Nanobody variants against a Chloroflexota cyclic nucleotide-binding protein

The target is a cyclic nucleotide-binding protein from Chloroflexota, or possibly one domain of it.

Target sequence: MTAQKKTAYISLQHVTKNFPLTSGVFTALDDVNIAFRSSEFTCVVGRSGSGKSTLMNMITGIDKPTAGKIVVAGNPIQDFTENERAHWRGKNLGIVFQFYQLIPVLSLLENVMLPMQLLGETDLPKIEQKALRLLAAVNLKDQAHQRPERVSGGQQQCAAIARALANDPPILIADEPTGNLGSDDAAMVLDIFVNLVKEGKTVIMVTHDNDLAKQADRIIHLSDGKVVGDSNHSHQKAAKKTRKTSHEK

Starting nanobody sequence: QVQLVESGGGVVQPGRSLRLSCAASGFTFGPIAIGWYRQAPGKQRELVASIFILGSTTNYADSVKGRFTISRDNSKNTMYLQMNSLKPEDTAVYYCATAELVYGRYINYWGQGTQVTVSS

The two are predicted to dock like this:
């Protein structure tokens, strides 16, 4: 089989991020070079203080690099205005956080509808039907009208994943998505990510947990703001293990 | 920085009315949802009423339907809870809550609360 060349879908080129201190600078990222491939599950692993959160902020456009270039799907996002970044994020990124960030005064259904409304969609029946389908896909159709505080933490994370998928983004980025979950719920969330990659989405997970990283196709190790490891866990492993995940419920 | 200031709480007799206000300021992009929660002594916090601003949808807890009305004044970023036919069961600290989307994050804000006491 001839290996197909893929354009780097998300490219960090010589990325440095400094934060000013009273008597100098703190370098959170130091000459970081990463090329994420499309339709791949990549895990970025590092301890607290490794630069994981800063790296996520670079890829999402939440913050700008001090130096270097960040290209996401052909767009040099460091050059966007804040309004352009916000619109681009809404259309192209689904973001999943450790602590869900569901809006408590909204039902699960309203939380999932929200990204489509923020992007300007006005056809409420269409939005509602799509949001219900997304909730059904994570086994939450019967809880659609519940508030976040009425469902479990695992159910809240599933609703947050459904929300992240609302605008059909090509890229899903997850920050410690299982850090507040028990082992069964964590396995379920990771299975959802694996299946999303099989459907053609690009998934990036940031975590400190090396055992969770074994589920990814590729592992990048981050330490003290530097890439210190970058290994393909294997396209062969993903092919051999995909049948097992289809039986989890 | 976002600040939520509740007012209008107090001690009232059963069957009377109160109107709570929540003045909000300091949003970067503006609120996307607003609501009122309450917490009685020894109980979990519960949603009382909410407005989904983008969908113009209101919702109420079953225990307050027909008695309470949530509303807002968009020009001042102020929301209200009109509480009619108050019962001793309505005694609680009432908190206003809101949310904003800031740089890809949904951020939730809570007020400090205002006490409502319904007793004879």

All structures and binding outcomes here are computed predictions, not experimental measurements.

Round 1 makes Y106→N in the binder's CDR3, and the predicted change in binding is a large decrease. In the starting design, Y106 lies against target Q101, I103, L114 and R163, and its backbone hydrogen-bonds to Q101. The variant cannot be placed reliably on the target, plausibly because a short amide cannot cover the surface that the ring does. The starting design remains the incumbent, the best so far and the base for the next mutation.

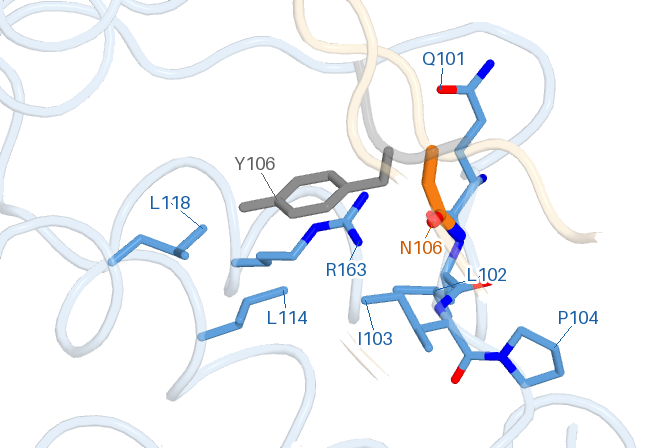
Y106→N near target Q101, I103, L114 and R163, with the old side chain gray, the new one orange and target residues blue. Here and below, any dashes link polar atoms that lie close in one sampled model; the description keeps to bonds found in a majority of the models.

Round 2 tries S50→D in CDR2. Against the incumbent, the computed outcome is a heavy loss. The serine touches target V105 and hydrogen-bonds to its backbone, whereas the aspartate variant has no dependable binding geometry. A larger, charged group probably fits poorly beside the valine, and S50 stays.

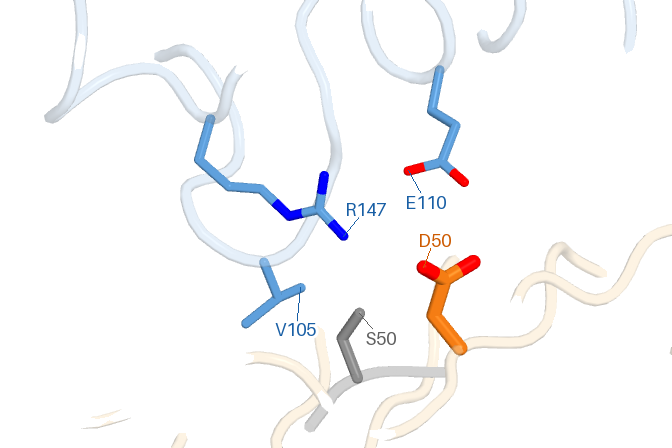
S50→D with target V105, E110 and R147.

Round 3 tests G35→F in CDR1, and the modelled grip on the target is far looser than before. G35 only grazes target V105, and with phenylalanine the binder's placement becomes uncertain. The likely reading is that there is too little room here for a ring. The glycine is kept.

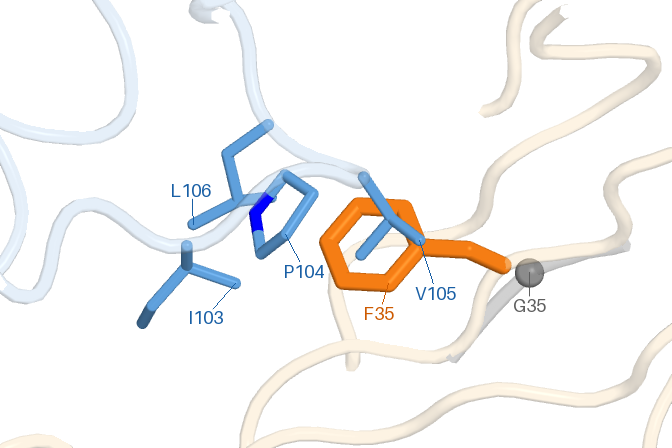
G35→F laid onto the earlier design's pose, with target I103, P104, V105 and L106.

In round 4, introducing Y103→D into CDR3 increases predicted affinity. The tyrosine rests against target I62 and E82, while the aspartate keeps only I62. A negative charge might suit nearby target R89, but no salt bridge appears, so the contacts do not explain the gain. The D103 variant becomes the incumbent.

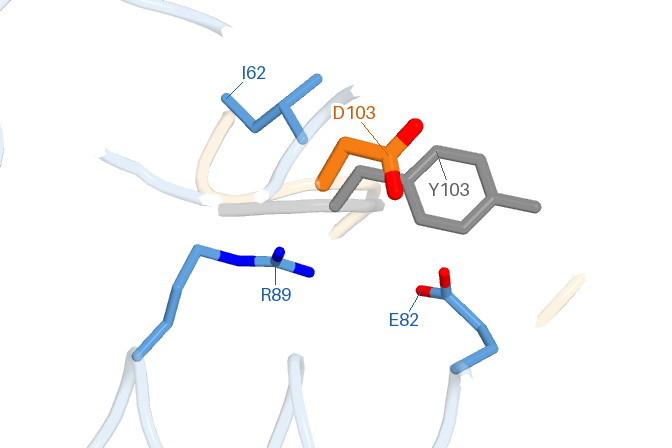
Y103→D with target I62, E82 and R89.

Round 5 follows with D103→G, for which the predicted binding outlook is about neutral. The aspartate's packing against target I62 gives way to glancing contact with I62 and R89. Removing the side chain at so little cost suggests that the aspartate contributes little directly. The incumbent keeps D103.

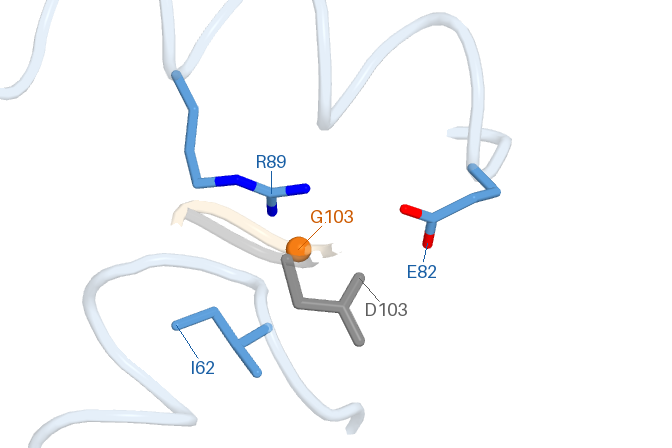
D103→G with target I62, E82 and R89.

Carrying F52→N in CDR2, the round 6 binder is predicted to interact more strongly than the incumbent. The phenylalanine spans target L106, E110, L114 and Q117, while the asparagine touches only L106. Binder I32 and Y106 also lose contact with target L114. Reduced packing does not account for a gain, though a small polar amide may be a better neighbour for charged E110 than a nonpolar ring is. N52 is carried forward with D103.

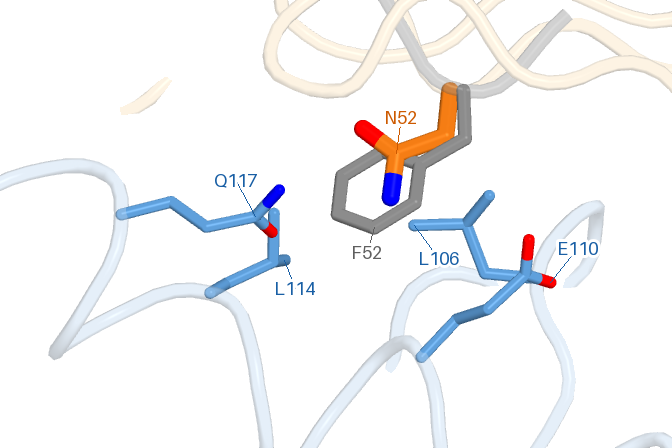
F52→N with target L106, E110, L114 and Q117.

Round 7 makes S50→T in CDR2, and computed binding falls sharply. Threonine still touches target V105 but lacks the serine's hydrogen bond to its backbone. Elsewhere, binder N52 leaves target L106, while binder Y106 regains target L114. Taken with the aspartate result, this suggests a cramped site where even an added methyl group displaces the hydroxyl. S50 is retained.

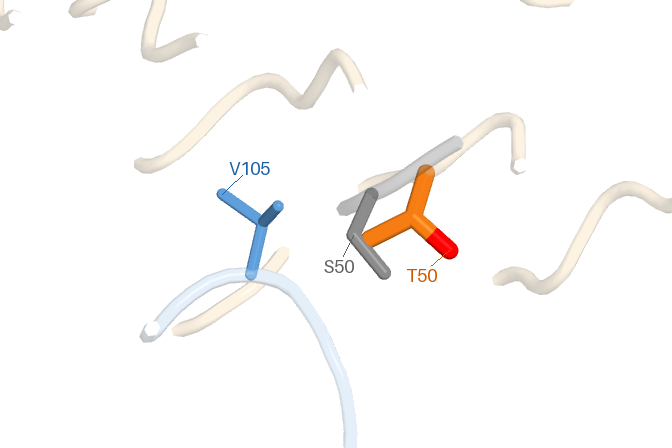
S50→T with target V105.

Round 8 tries Y106→H in CDR3. The predicted outcome, relative to the incumbent, is a large loss. In this background the tyrosine contacts target Q101, I103 and R163, and the histidine variant yields no trustworthy complex. Aromatic character alone seems insufficient when the ring is smaller and more polar. The mutation is dropped.

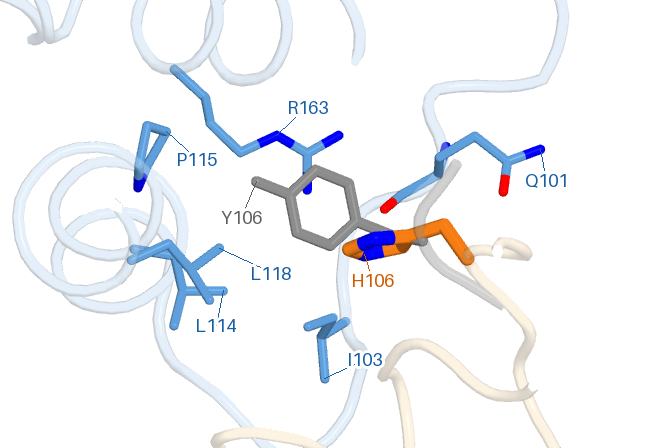
Y106→H laid onto the earlier design's pose, with target Q101, I103, L114 and R163.

With G104→I in CDR3, the round 9 variant is expected to hold the target much more loosely. The glycine just brushes target F97, and no convincing bound arrangement emerges with isoleucine. A bulky side chain that branches next to the backbone may crowd the site or distort the loop. G104 stays.

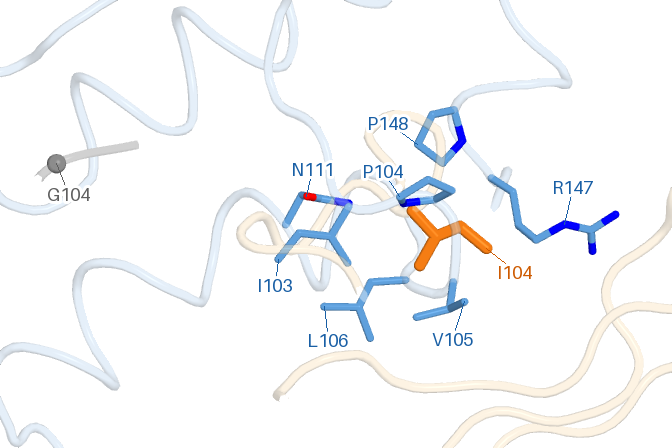
G104→I laid onto the earlier design's pose, with target I103, P104, V105, L106 and R147.

Round 10 introduces G55→A in CDR2 together with D103→Y in CDR3, and the pair raises predicted affinity. Where G55 only skims target Q117 and L124, the alanine settles against L124, a natural partner for a methyl group. The restored tyrosine keeps target I62 and recovers target E82. Binder N52 also gains a hydrogen bond to target E110, and binder Y106 again reaches target L114.

Neither mutation is tested alone in this background, so neither can take the credit. In particular, the result does not overturn round 4, where aspartate outranks tyrosine at binder position 103. Both mutations enter the incumbent alongside N52.

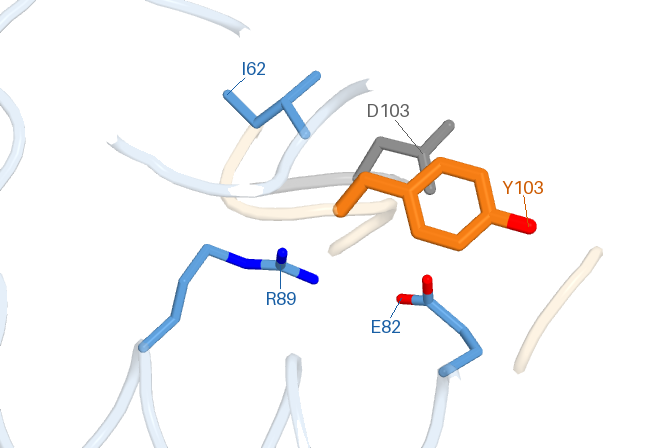
D103→Y with target I62, E82 and R89.

Round 11 tests N108→V in CDR3, and the modelled effect on binding is roughly neutral. Valine preserves the contact with target P104 but cannot make the asparagine's hydrogen bond to the backbone of target L102. Either that bond is worth little, or a nonpolar side chain against the proline compensates. The incumbent keeps N108.

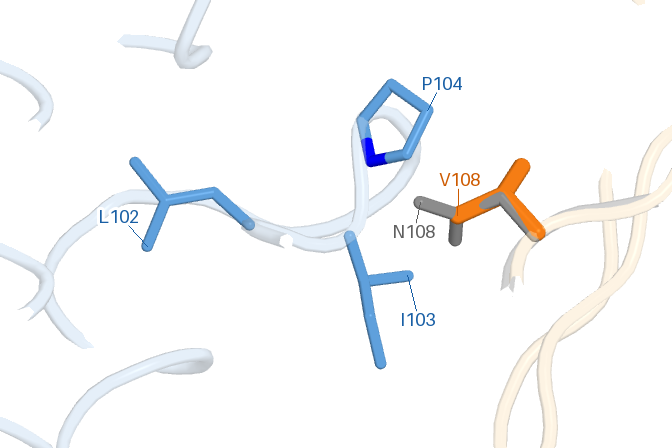
N108→V with target L102, I103 and P104.

Carrying Y106→L in CDR3, the round 12 binder forms a far weaker predicted interaction than the incumbent. Leucine retains the hydrophobic contacts with target I103 and L114 but loses Q101 and R163, including the backbone hydrogen bond to Q101. Binder Y37 gains packing and a hydrogen bond with target E149, and binder L54 picks up target L114, without making up the difference. Covering only the nonpolar part of this site appears inadequate, and Y106 stays.

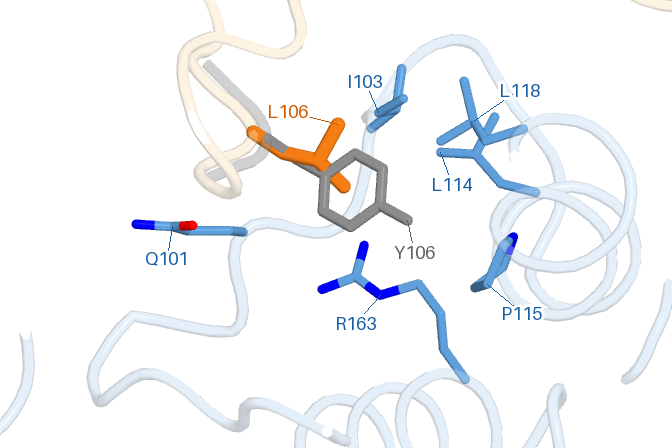
Y106→L with target Q101, I103, L114 and R163.

Round 13 makes Y106→T, and the computed change in binding is a steep drop. Threonine keeps target Q101, the backbone hydrogen bond to it, and I103, but falls short of L114 and R163. Leucine and threonine thus preserve different parts of the tyrosine's footprint, and both miss R163. The site seems to need a side chain that spans all of it, and the incumbent is unchanged.

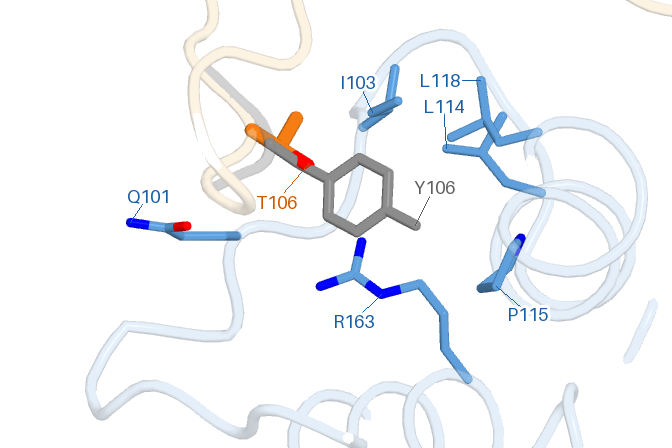
Y106→T with target Q101, I103, L114 and R163.

Round 14 tries I34→L in CDR1. Compared with the incumbent, the predicted outcome is a wash. Both residues make only marginal contact with target V105, so exchanging these similarly sized hydrophobic side chains probably changes little at the interface. I34 is kept.

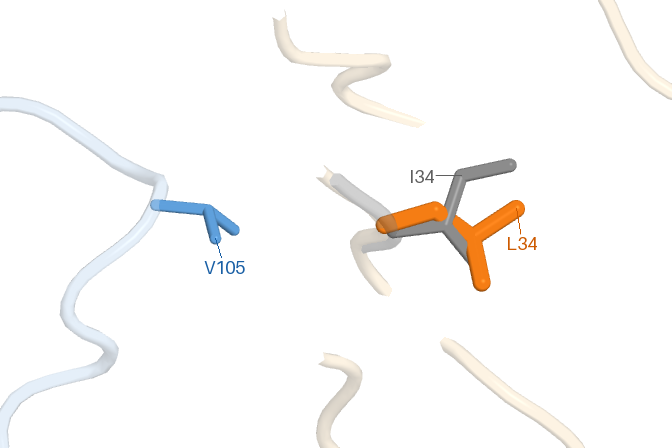
I34→L with target V105.

Round 15 pairs N52→D with L54→Q in CDR2, and the modelled grip is far looser. In the incumbent, N52 touches target L106 and hydrogen-bonds to target E110, while L54 lies against target Q117 and L118. The double variant's position on the target is unresolved. Aspartate would replace a hydrogen-bond donor with a negative charge beside E110, and glutamine would put a polar group against L118. Either or both could be responsible, and neither is carried forward.

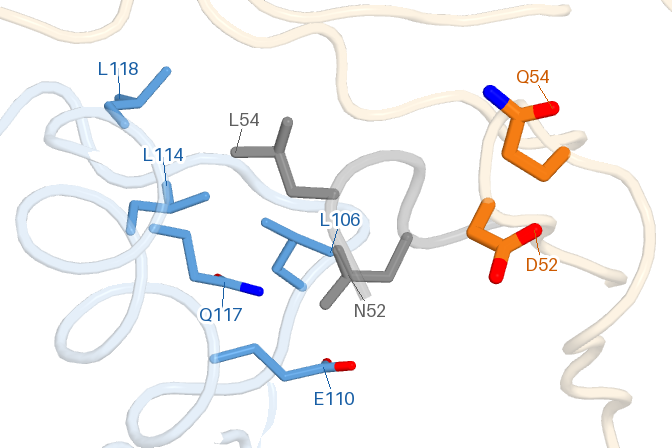
N52→D and L54→Q laid onto the earlier design's pose, with target L106, E110, Q117 and L118.

In round 16, introducing G104→D into CDR3 leaves predicted affinity about the same. The glycine's faint contacts with target R89, I95 and F97 are replaced by firmer ones with I62 and I95. Binder Y37 gains a hydrogen bond to target E149, and binder R105 meets target Q101, yet these additions bring no evident benefit. Since glycine is not essential here, the isoleucine result more likely reflects that residue's shape or nonpolar character. The incumbent retains G104.

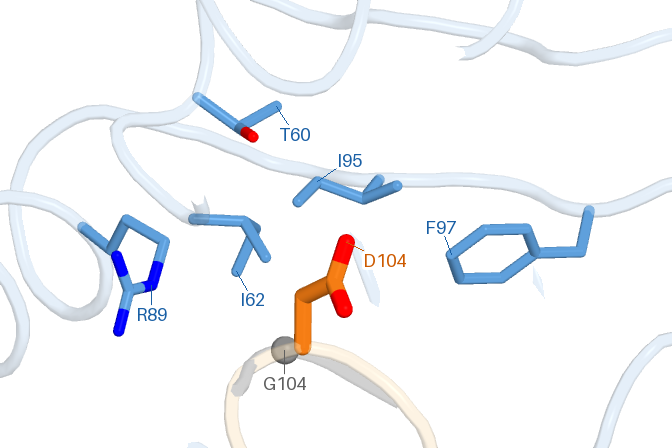
G104→D with target I62, R89, I95 and F97.

Round 17 tests A55→T in CDR2, and the computed binding outlook is close to neutral. Threonine sits against target L124 as alanine does, while binder Y37 loses its packing against target P104. The extra bulk and hydroxyl find no new partner, which may be why little changes. A55 stays.

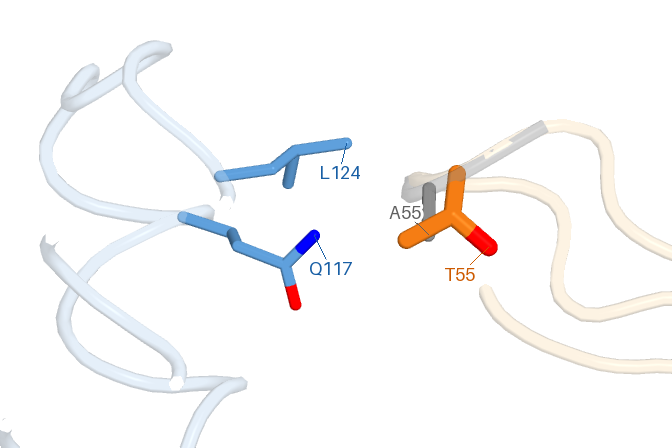
A55→T with target Q117 and L124.

The best design overall is the incumbent from round 10. It differs from the start by F52→N and G55→A, with position 103 back at tyrosine. It ranks far above the start in predicted binding, and its interface is modelled with confidence.

Final nanobody sequence: QVQLVESGGGVVQPGRSLRLSCAASGFTFGPIAIGWYRQAPGKQRELVASINILASTTNYADSVKGRFTISRDNSKNTMYLQMNSLKPEDTAVYYCATAELVYGRYINYWGQGTQVTVSS

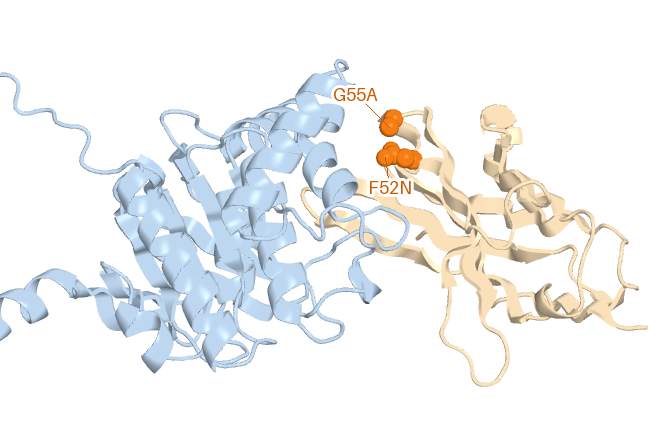
The whole final complex, with the target pale blue, the binder pale orange and the side chains changed by F52→N and G55→A as orange spheres.

The predictions favor a binder that covers the target's largely nonpolar loop from Q101 to L106 and the helical surface from E110 to L124. The clearest requirement is tyrosine at binder position 106, reaching across target Q101, I103, L114 and R163. Asparagine, histidine, leucine and threonine all fare far worse there. Binder I32, A33 and A99, with framework residues Y37, L47 and W110, also line the target loop, and Y37 hydrogen-bonds to its backbone, though none of these is tested by mutation.

In CDR2, the favored combination is serine at 50, a neutral hydrogen-bond donor such as asparagine at 52 facing target E110, leucine at 54 against target Q117 and L118, and a small side chain such as alanine or threonine at 55 beside target L124. Binder positions 34, 103 and 108 look more permissive among the residues tried. The predictions argue against aspartate or threonine at binder position 50, a bulky ring at 35, isoleucine at 104, and the pairing of an acid at 52 with glutamine at 54.